# Side-chain changes in a minibinder against a PTS EIIA type-2 domain protein

The site posed a problem of mixed chemistry: several arginines, many on loops, lay alongside acidic and hydrophobic side chains. Arginine has both a charged tip and a nonpolar stem, and burying charged groups costs energy unless new partners replace the water around them. The target was a PTS EIIA type-2 domain-containing protein from Comamonadaceae, and the binder was a 65-residue minibinder that met it with two helices.

Target sequence: MRRFFYGVFTSGALKCSLSSGCDVFALDTLFLLDYTLDLRLDLSLRTWDELLDAVDACILDERRLGRGEVADRLRTRHRRQSPALGGGVALMNVEIRHLRRSRLLYLRTRAPVPMGSLQEAADIFVQLAAYPVSLRDRSLLEYLRNQLPQRPFLQELRACTSSATVQAMIERRLAPLGSGWLEPH

Starting binder: MKMTRREYIRKMKEIYRKIDETYDKLEAADANGGSGAEIERYDQQLIQLAKEKNRLIEEYDKSQQ

Structure prediction before any mutation:
């Protein structure tokens, strides 16, 4: 297991101090057990189709998936509804039958990519949920829909310029989700 | 009695160990020209393990209410 957190490694459950530290035990649960987090920064993508090809390229290690399968599923999923959330951020999601583990991808492009309906994004999140979809998959998606368009979240994300700092920021923001996702209302 | 976080993590690790093992067997069978029936059997095992994982997630989340 590989992890790096502001000069502190996060193999397993290792606490770290904030303002810059975090409770890495929760992060280890989510991204060790349930999800793979993949980051691609500084992408030179100009079109929707190029973006989908980049998503496919992130999952080339999944031998049971057909070439272009995820791109085709996302194209169909979002043909009728733009994935744009406003503020230059997008969230795509799809369930994939032969995926070993669910994945969260973050792609940051050098220039905004058109998303349809006169919207565009340069910060793109993709949730690939392994079949059958779990409550954790649904909770993560709803959390991201809520948080990604929020100004404080986007400001913090965009201030991160390296893969290490982006990863640490995302894992820290998602840590509460790893401890328990359902509360009665 | 609530399921503890440590107990939940231990159970989830065991389920994912079985998932990883079954995936490795499926890849080996596929690489060695295994029958469609053998490959389908492993695929069904993976589906059942994923359902078990989902049930554990639901059990843990409900126990934390």
């Amino acid at each position: 297991m590989r992890r790096f957190f502001y000069g502190v490694f996060t193999s397993g459950a290792l606490k770290c101090s904030l303002s810059s530290g975090c409770d890495v035990f929760a992060l280890d649960t989510l991204f060790l057990l349930d999800y793979t987090l993949d980051l691609r920064l500084d992408l030179s993508l100009r079109t929707w189709d190029e973006l989908l090809d980049a998503v496919d390229a992130c999952i080339l290690d999944e031998r049971r998936l057909g070439r272009g399968e995820v791109a085709d599923r996302l194209r169909t999923r979002h043909r009728r509804q733009s994935p744009a959330l406003g503020g230059g951020v997008a969230l795509m999601n799809v369930e994939i039958r032969h995926l070993r583990r669910s994945r969260l991808l973050y792609l940051r492009t050098r220039a905004p990519v058109p998303m349809g309906s006169l919207q565009e994004a340069a910060d793109i999140f993709v949730q690939l949920a392994a079949y059958p979809v779990s409550l954790r998959d649904r909770s993560l998606l709803e959390y991201l829909r809520n948080q990604l368009p929020q100004r404080p979240f986007l400001q913090e994300l965009r201030a991160c310029t390296s893969s290490a700092t982006v990863q640490a920021m995302i894992e820290r923001r998602l840590a509460p989700l790893g401890s328990g996702w359902l509360e009665p209302h | 009695m609530k399921m503890t976080r440590r107990e939940y993590i231990r159970k989830m690790k065991e389920i994912y160990r079985k998932i990883d093992e079954t995936y490795d067997k499926l890849e080996a069978a596929d690489a060695n020209g295994g029958s469609g029936a053998e490959i389908e059997r492993y695929d069904q095992q993976l589906i059942q393990l994923a359902k078990e994982k989902n049930r554990l997630i639901e059990e843990y989340d409900k126990s934390q209410q």

All structures and outcomes described here were computed, and none was measured. Each mutant was made from the running best, initially the starting design, and compared with it.

## 1. D20L

Changing the binder's D20 to leucine was predicted to weaken binding greatly. D20, on helix 1, had formed a salt bridge with target R100, and the mutant could not be placed reliably on the target. Leucine is roughly as large as aspartate but nonpolar, so the lost charge pairing was a likely cause.

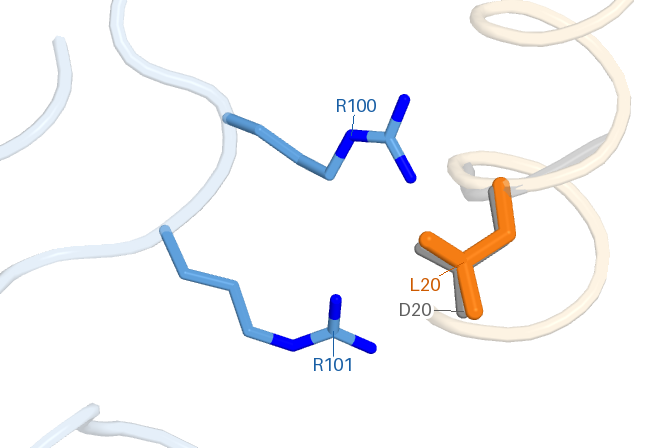
D20L near target R100 and R101, overlaid on the earlier pose, with the old side chain gray, the new one orange and target residues blue. The close-ups each come from a single predicted structure, whose polar contacts are dashed; the description keeps to bonds found in a majority of the models.

## 2. D20K

The D20K mutant ranked far worse than the running best. Its position on the target was uncertain. Lysine removed the acidic partner of target R100 and would have brought a positive charge toward it, plausibly replacing attraction with repulsion.

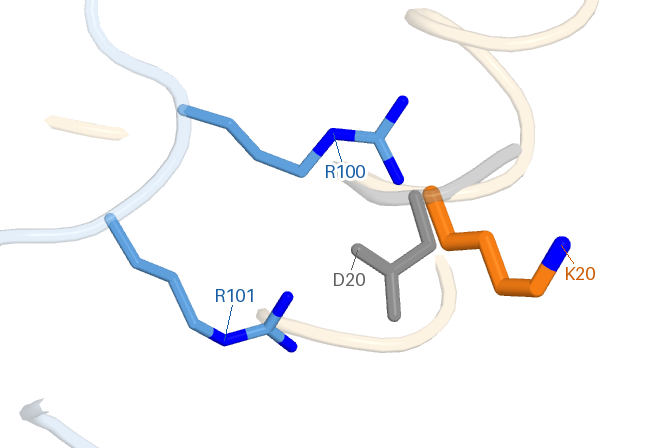
D20K overlaid on the earlier pose, beside target R100 and R101.

## 3. I9L and D43S

With I9L and D43S together, the binder was much less likely to bind, by the model. I9, on helix 1, had made no consistent target contact, whereas D43, on helix 2, had formed salt bridges with target R64 and R97. No dependable pose emerged. Loss of the carboxylate was the more obvious suspect, but the two changes were not separated.

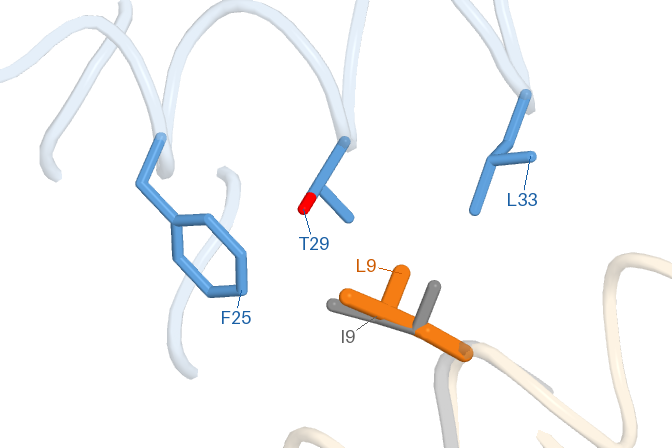
I9L overlaid on the earlier pose, with target F25, T29 and L33.

## 4. D20S and D43K

Combining D20S with D43K gave what was expected to be a far weaker binder. The aspartates that had paired with target R100, R64 and R97 were both gone, and the model settled on no clear arrangement. Serine cannot offset an arginine's charge and lysine adds to it, so either change could have contributed.

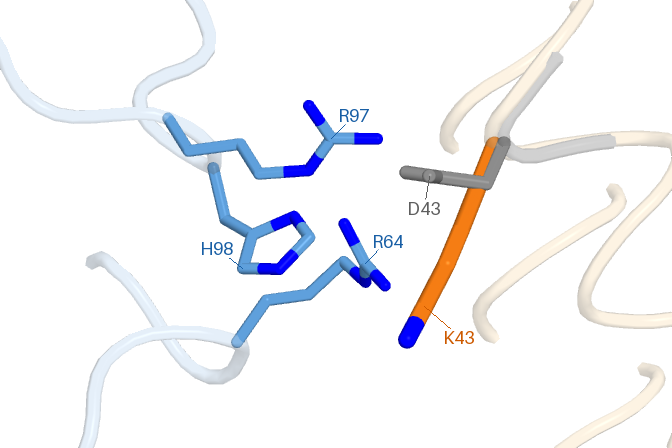
D43K overlaid on the earlier pose, near target R64, R97 and H98.

## 5. D20R and D24N

The mutant carrying D20R and D24N was predicted to bind much more weakly. D20 had paired with target R100, while D24, a helical turn away, had only grazed it. The complex could not be modelled with confidence. Together the changes turned an acidic patch positive, which probably suited the arginine poorly.

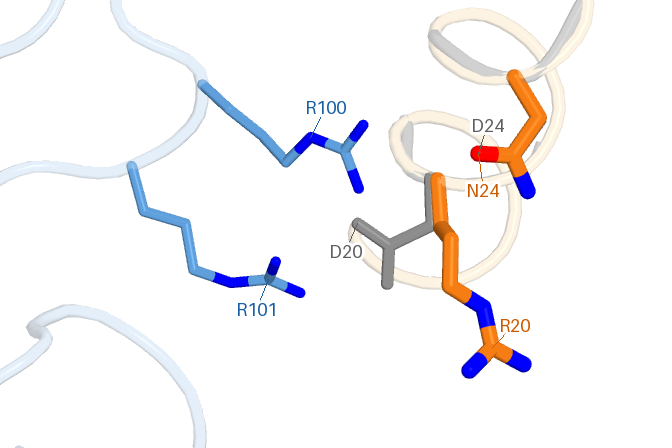
D20R and D24N overlaid on the earlier pose, with target R100 and R101.

## 6. D43N

D43N alone ranked far worse. The mutant had no reliable pose, so nothing could be seen to replace the salt bridges to target R64 and R97. Asparagine keeps nearly the shape of aspartate and can still form hydrogen bonds, which suggested that the negative charge itself mattered here.

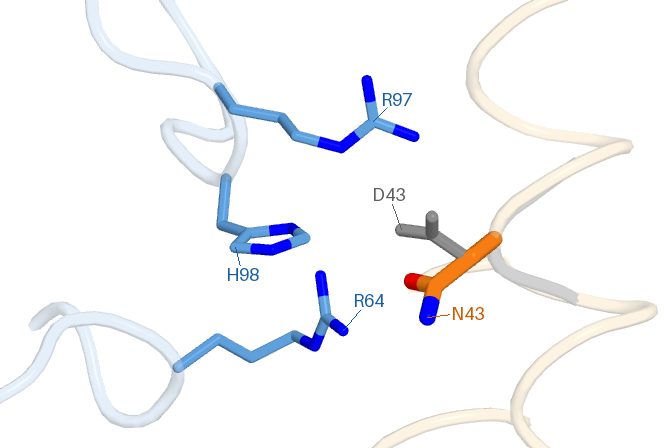
D43N overlaid on the earlier pose, among target R64, R97 and H98.

## 7. D20G

D20G was predicted to weaken binding severely. It removed the side chain that had paired with target R100, and the binder's placement became uncertain. Glycine can also destabilize a helix, but loss of the carboxylate was the explanation that fitted every replacement at this position.

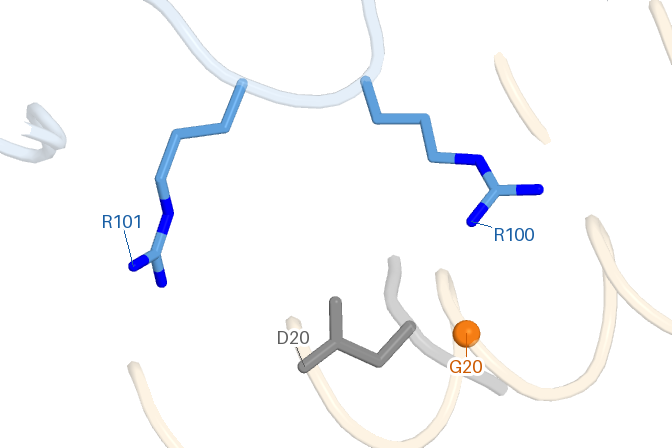
D20G with target R100 and R101.

## 8. I19L and Y23R

I19L with Y23R, both on helix 1, made the design much less likely to bind, by the model. I19 had only brushed target R100, but Y23 had rested against R64 and R100 and hydrogen-bonded to the H98 backbone. No trustworthy pose was found. An arginine between target arginines may have been repelled, although I19L could not be excluded as a cause. The starting design remained the running best.

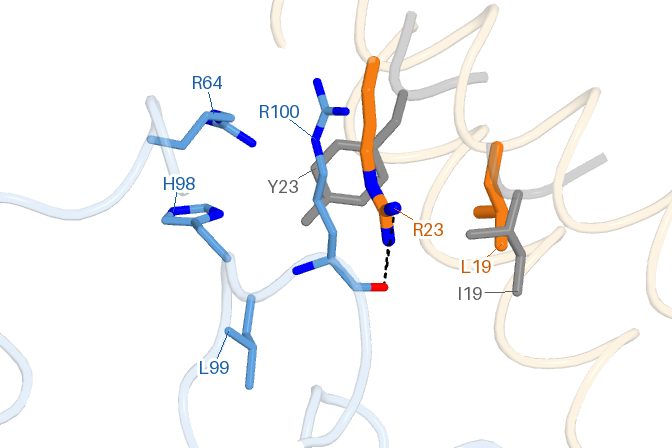
Y23R and I19L with target R64, H98, L99 and R100.

## 9. M12Y

M12Y was predicted to strengthen binding. On helix 1, methionine had lain against target D34. Tyrosine kept that contact, added a hydrogen bond to D34 and reached target F31. Its ring and hydroxyl appeared to suit a spot where an aromatic residue and an acid sit close together.

The pose also shifted. Binder R5 met target L27 and binder N54 hydrogen-bonded to R136, although binder K53 came near that like-charged arginine. Binder Y8 lost its hydrogen bond to R136, E27 its salt bridge to R100, and E58 its contact with L135. M12Y was carried forward in the new running best.

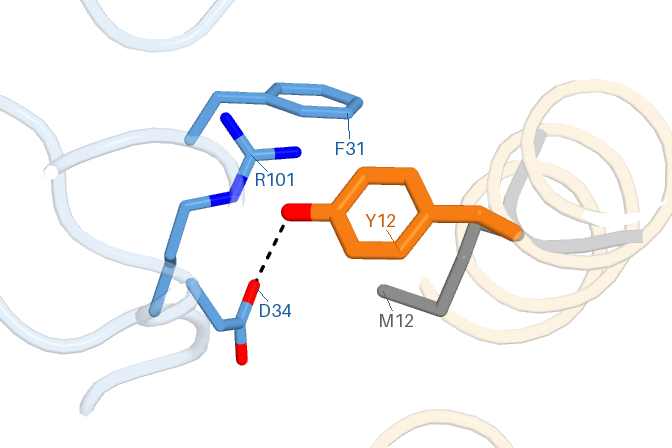
M12Y with target F31, D34 and R101, the old binder overlaid on the new pose.

## 10. K13R and Y23M

Adding K13R and Y23M produced a mutant expected to be a stronger binder. Position 13 stayed peripheral, exchanging a glancing contact with target L14 for one with F4. M23 lay against target R64 and R100, as tyrosine had, and its flexible, uncharged chain may have fitted their stems well.

In the shifted pose, binder I9 gained contact with target F31, Y16 with R100, and L46 with R64. Binder K53 was no longer close to R136, while binder D30 lost a salt bridge to R64. Neither change could be credited alone, and both were kept in the new running best.

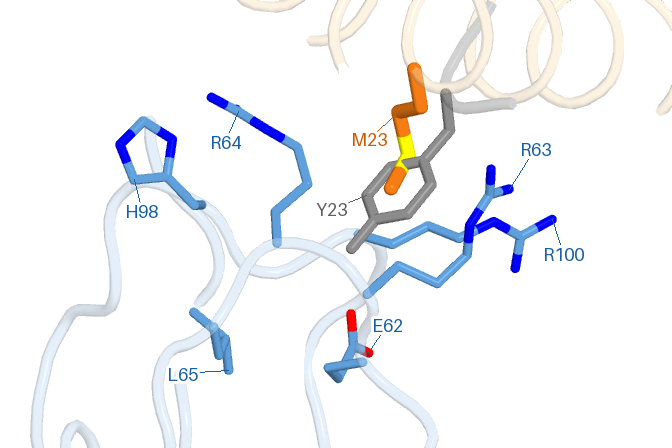
Y23M with target E62, R63, R64, L65, H98 and R100.

## 11. Y16F and D30E

The pair Y16F and D30E ranked far worse than the running best. Y16, on helix 1, had touched target D34, R100 and R101 and hydrogen-bonded to D34 and R101. Phenylalanine still lay against the arginines but lost the hydrogen bonds and the D34 contact. Neither residue at position 30 engaged the target consistently.

As the pose moved, binder M23 reached target H98 and K53 hydrogen-bonded to the R100 backbone, but L46 left R64. The missing hydroxyl was the likelier cause, though this mutant did not isolate it.

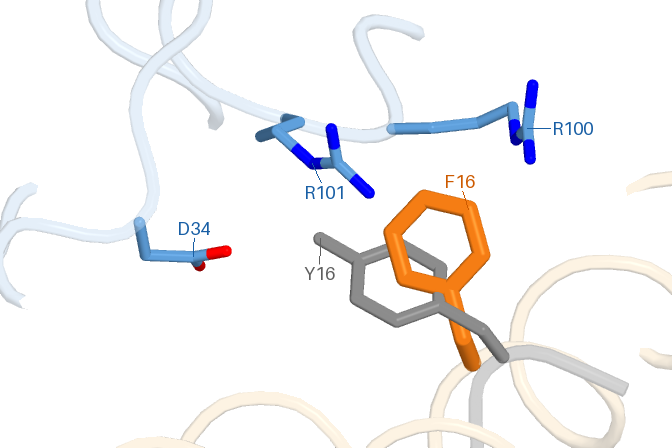
Y16F with target D34, R100 and R101.

## 12. D20L

On the current running best, D20L was again predicted to bind far more weakly. The partner of target R100 was removed, and the model could not place the binder with any certainty. The changes accumulated at positions 12, 13 and 23 apparently did not make this salt bridge dispensable.

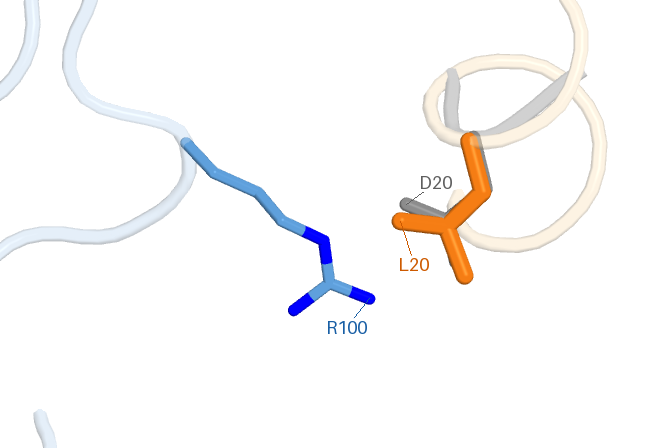
D20L overlaid on the earlier pose, next to target R100.

## 13. I47T

I47T, on helix 2, was expected to make a much weaker binder. Isoleucine had rested on target Y131, whereas the smaller, more polar threonine made no lasting contact. The pose shifted: binder R5 met target F25 and A50 met P132, but M23 left R64, and D43 lost its salt bridges to R64 and R97. The hydrophobic contact may therefore have helped hold the neighboring charge pairs in position.

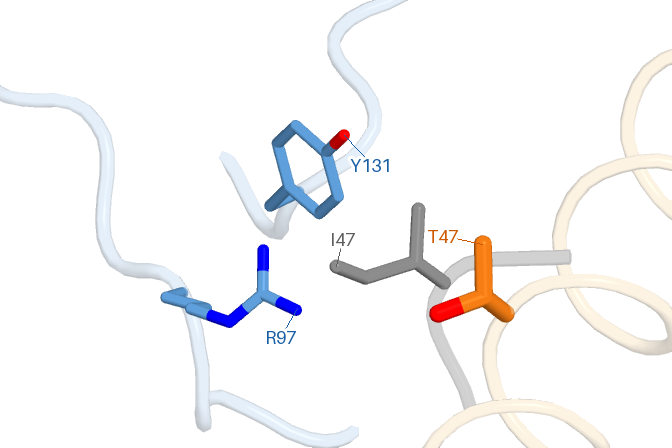
I47T with target R97 and Y131.

## 14. Q44F

Q44F ranked about the same as the running best. Glutamine, on helix 2, had only skimmed target R97, and phenylalanine found no regular partner. The position appeared to lie at the margin of the interface, where extra hydrophobic surface added little. The change was not carried forward.

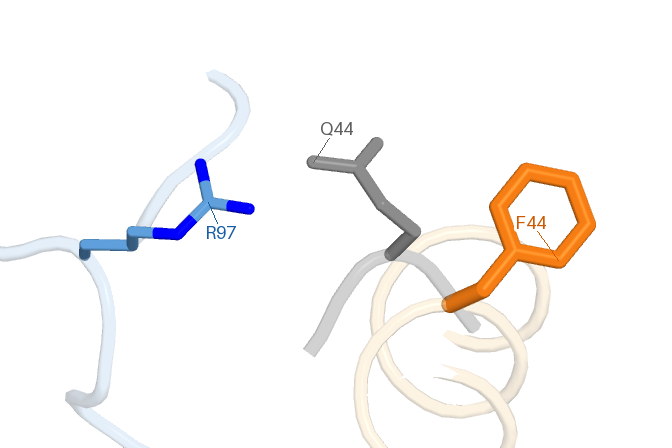
Q44F with target R97.

## 15. Y16F

By itself, Y16F was predicted to weaken binding greatly. The ring stayed against target R100 and R101, but the D34 contact and the hydrogen bonds to D34 and R101 disappeared. In the altered pose, binder M23 met target H98, E27 met R64 and A50 met P132, while D43 and L46 lost their respective salt bridge and contact with R64. Removing only the hydroxyl was thus enough for a large predicted loss without D30E, probably because it anchored the ring between oppositely charged target residues.

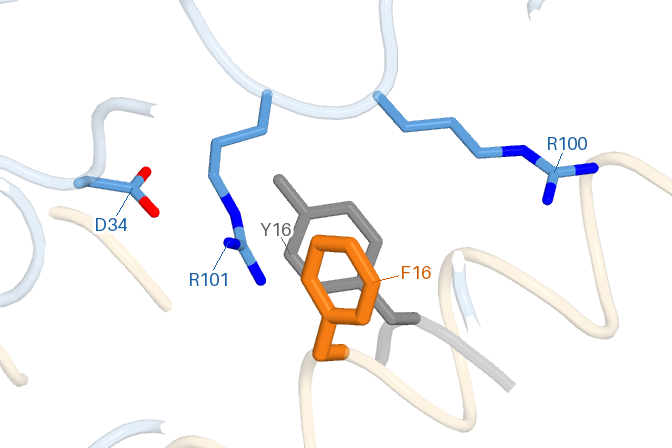
Y16F beside target D34, R100 and R101.

## What the predictions favored

The best design overall was mutant 10, carrying M12Y, K13R and Y23M. It ranked far better than the starting design, and its interface was predicted with confidence.

Final binder: MKMTRREYIRKYREIYRKIDETMDKLEAADANGGSGAEIERYDQQLIQLAKEKNRLIEEYDKSQQ

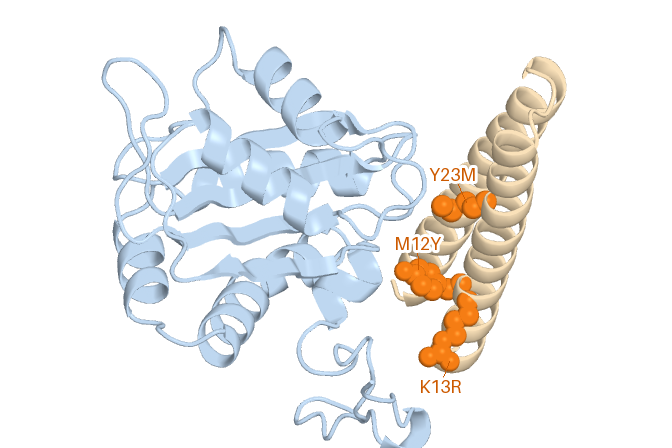
The whole final complex, with the target pale blue, the binder pale orange and side chains that differ from the start as orange spheres.

The predictions favored acidic binder residues facing the target's loop arginines: D20 against R100, and D43 against R64 and R97. They also favored tyrosines near target D34, with Y12 reaching F31 and the Y16 hydroxyl linking D34 and R101. Hydrophobic side chains suited position 47, where isoleucine met target Y131, and apparently position 23, where methionine lay against R64 and R100, although it was introduced only alongside K13R.

Other contacts in the final model were not tested individually. They included binder D24 and E27 with target R63, binder Y8 and I9 with F31, and binder N54 and I57 with R136. Position 44 tolerated an aromatic residue without benefit.

The changes to avoid, by the model, were neutral or positive residues at positions 20 and 43, loss of the hydroxyl at 16, a smaller polar residue at 47 and, less certainly, a positive charge at 23.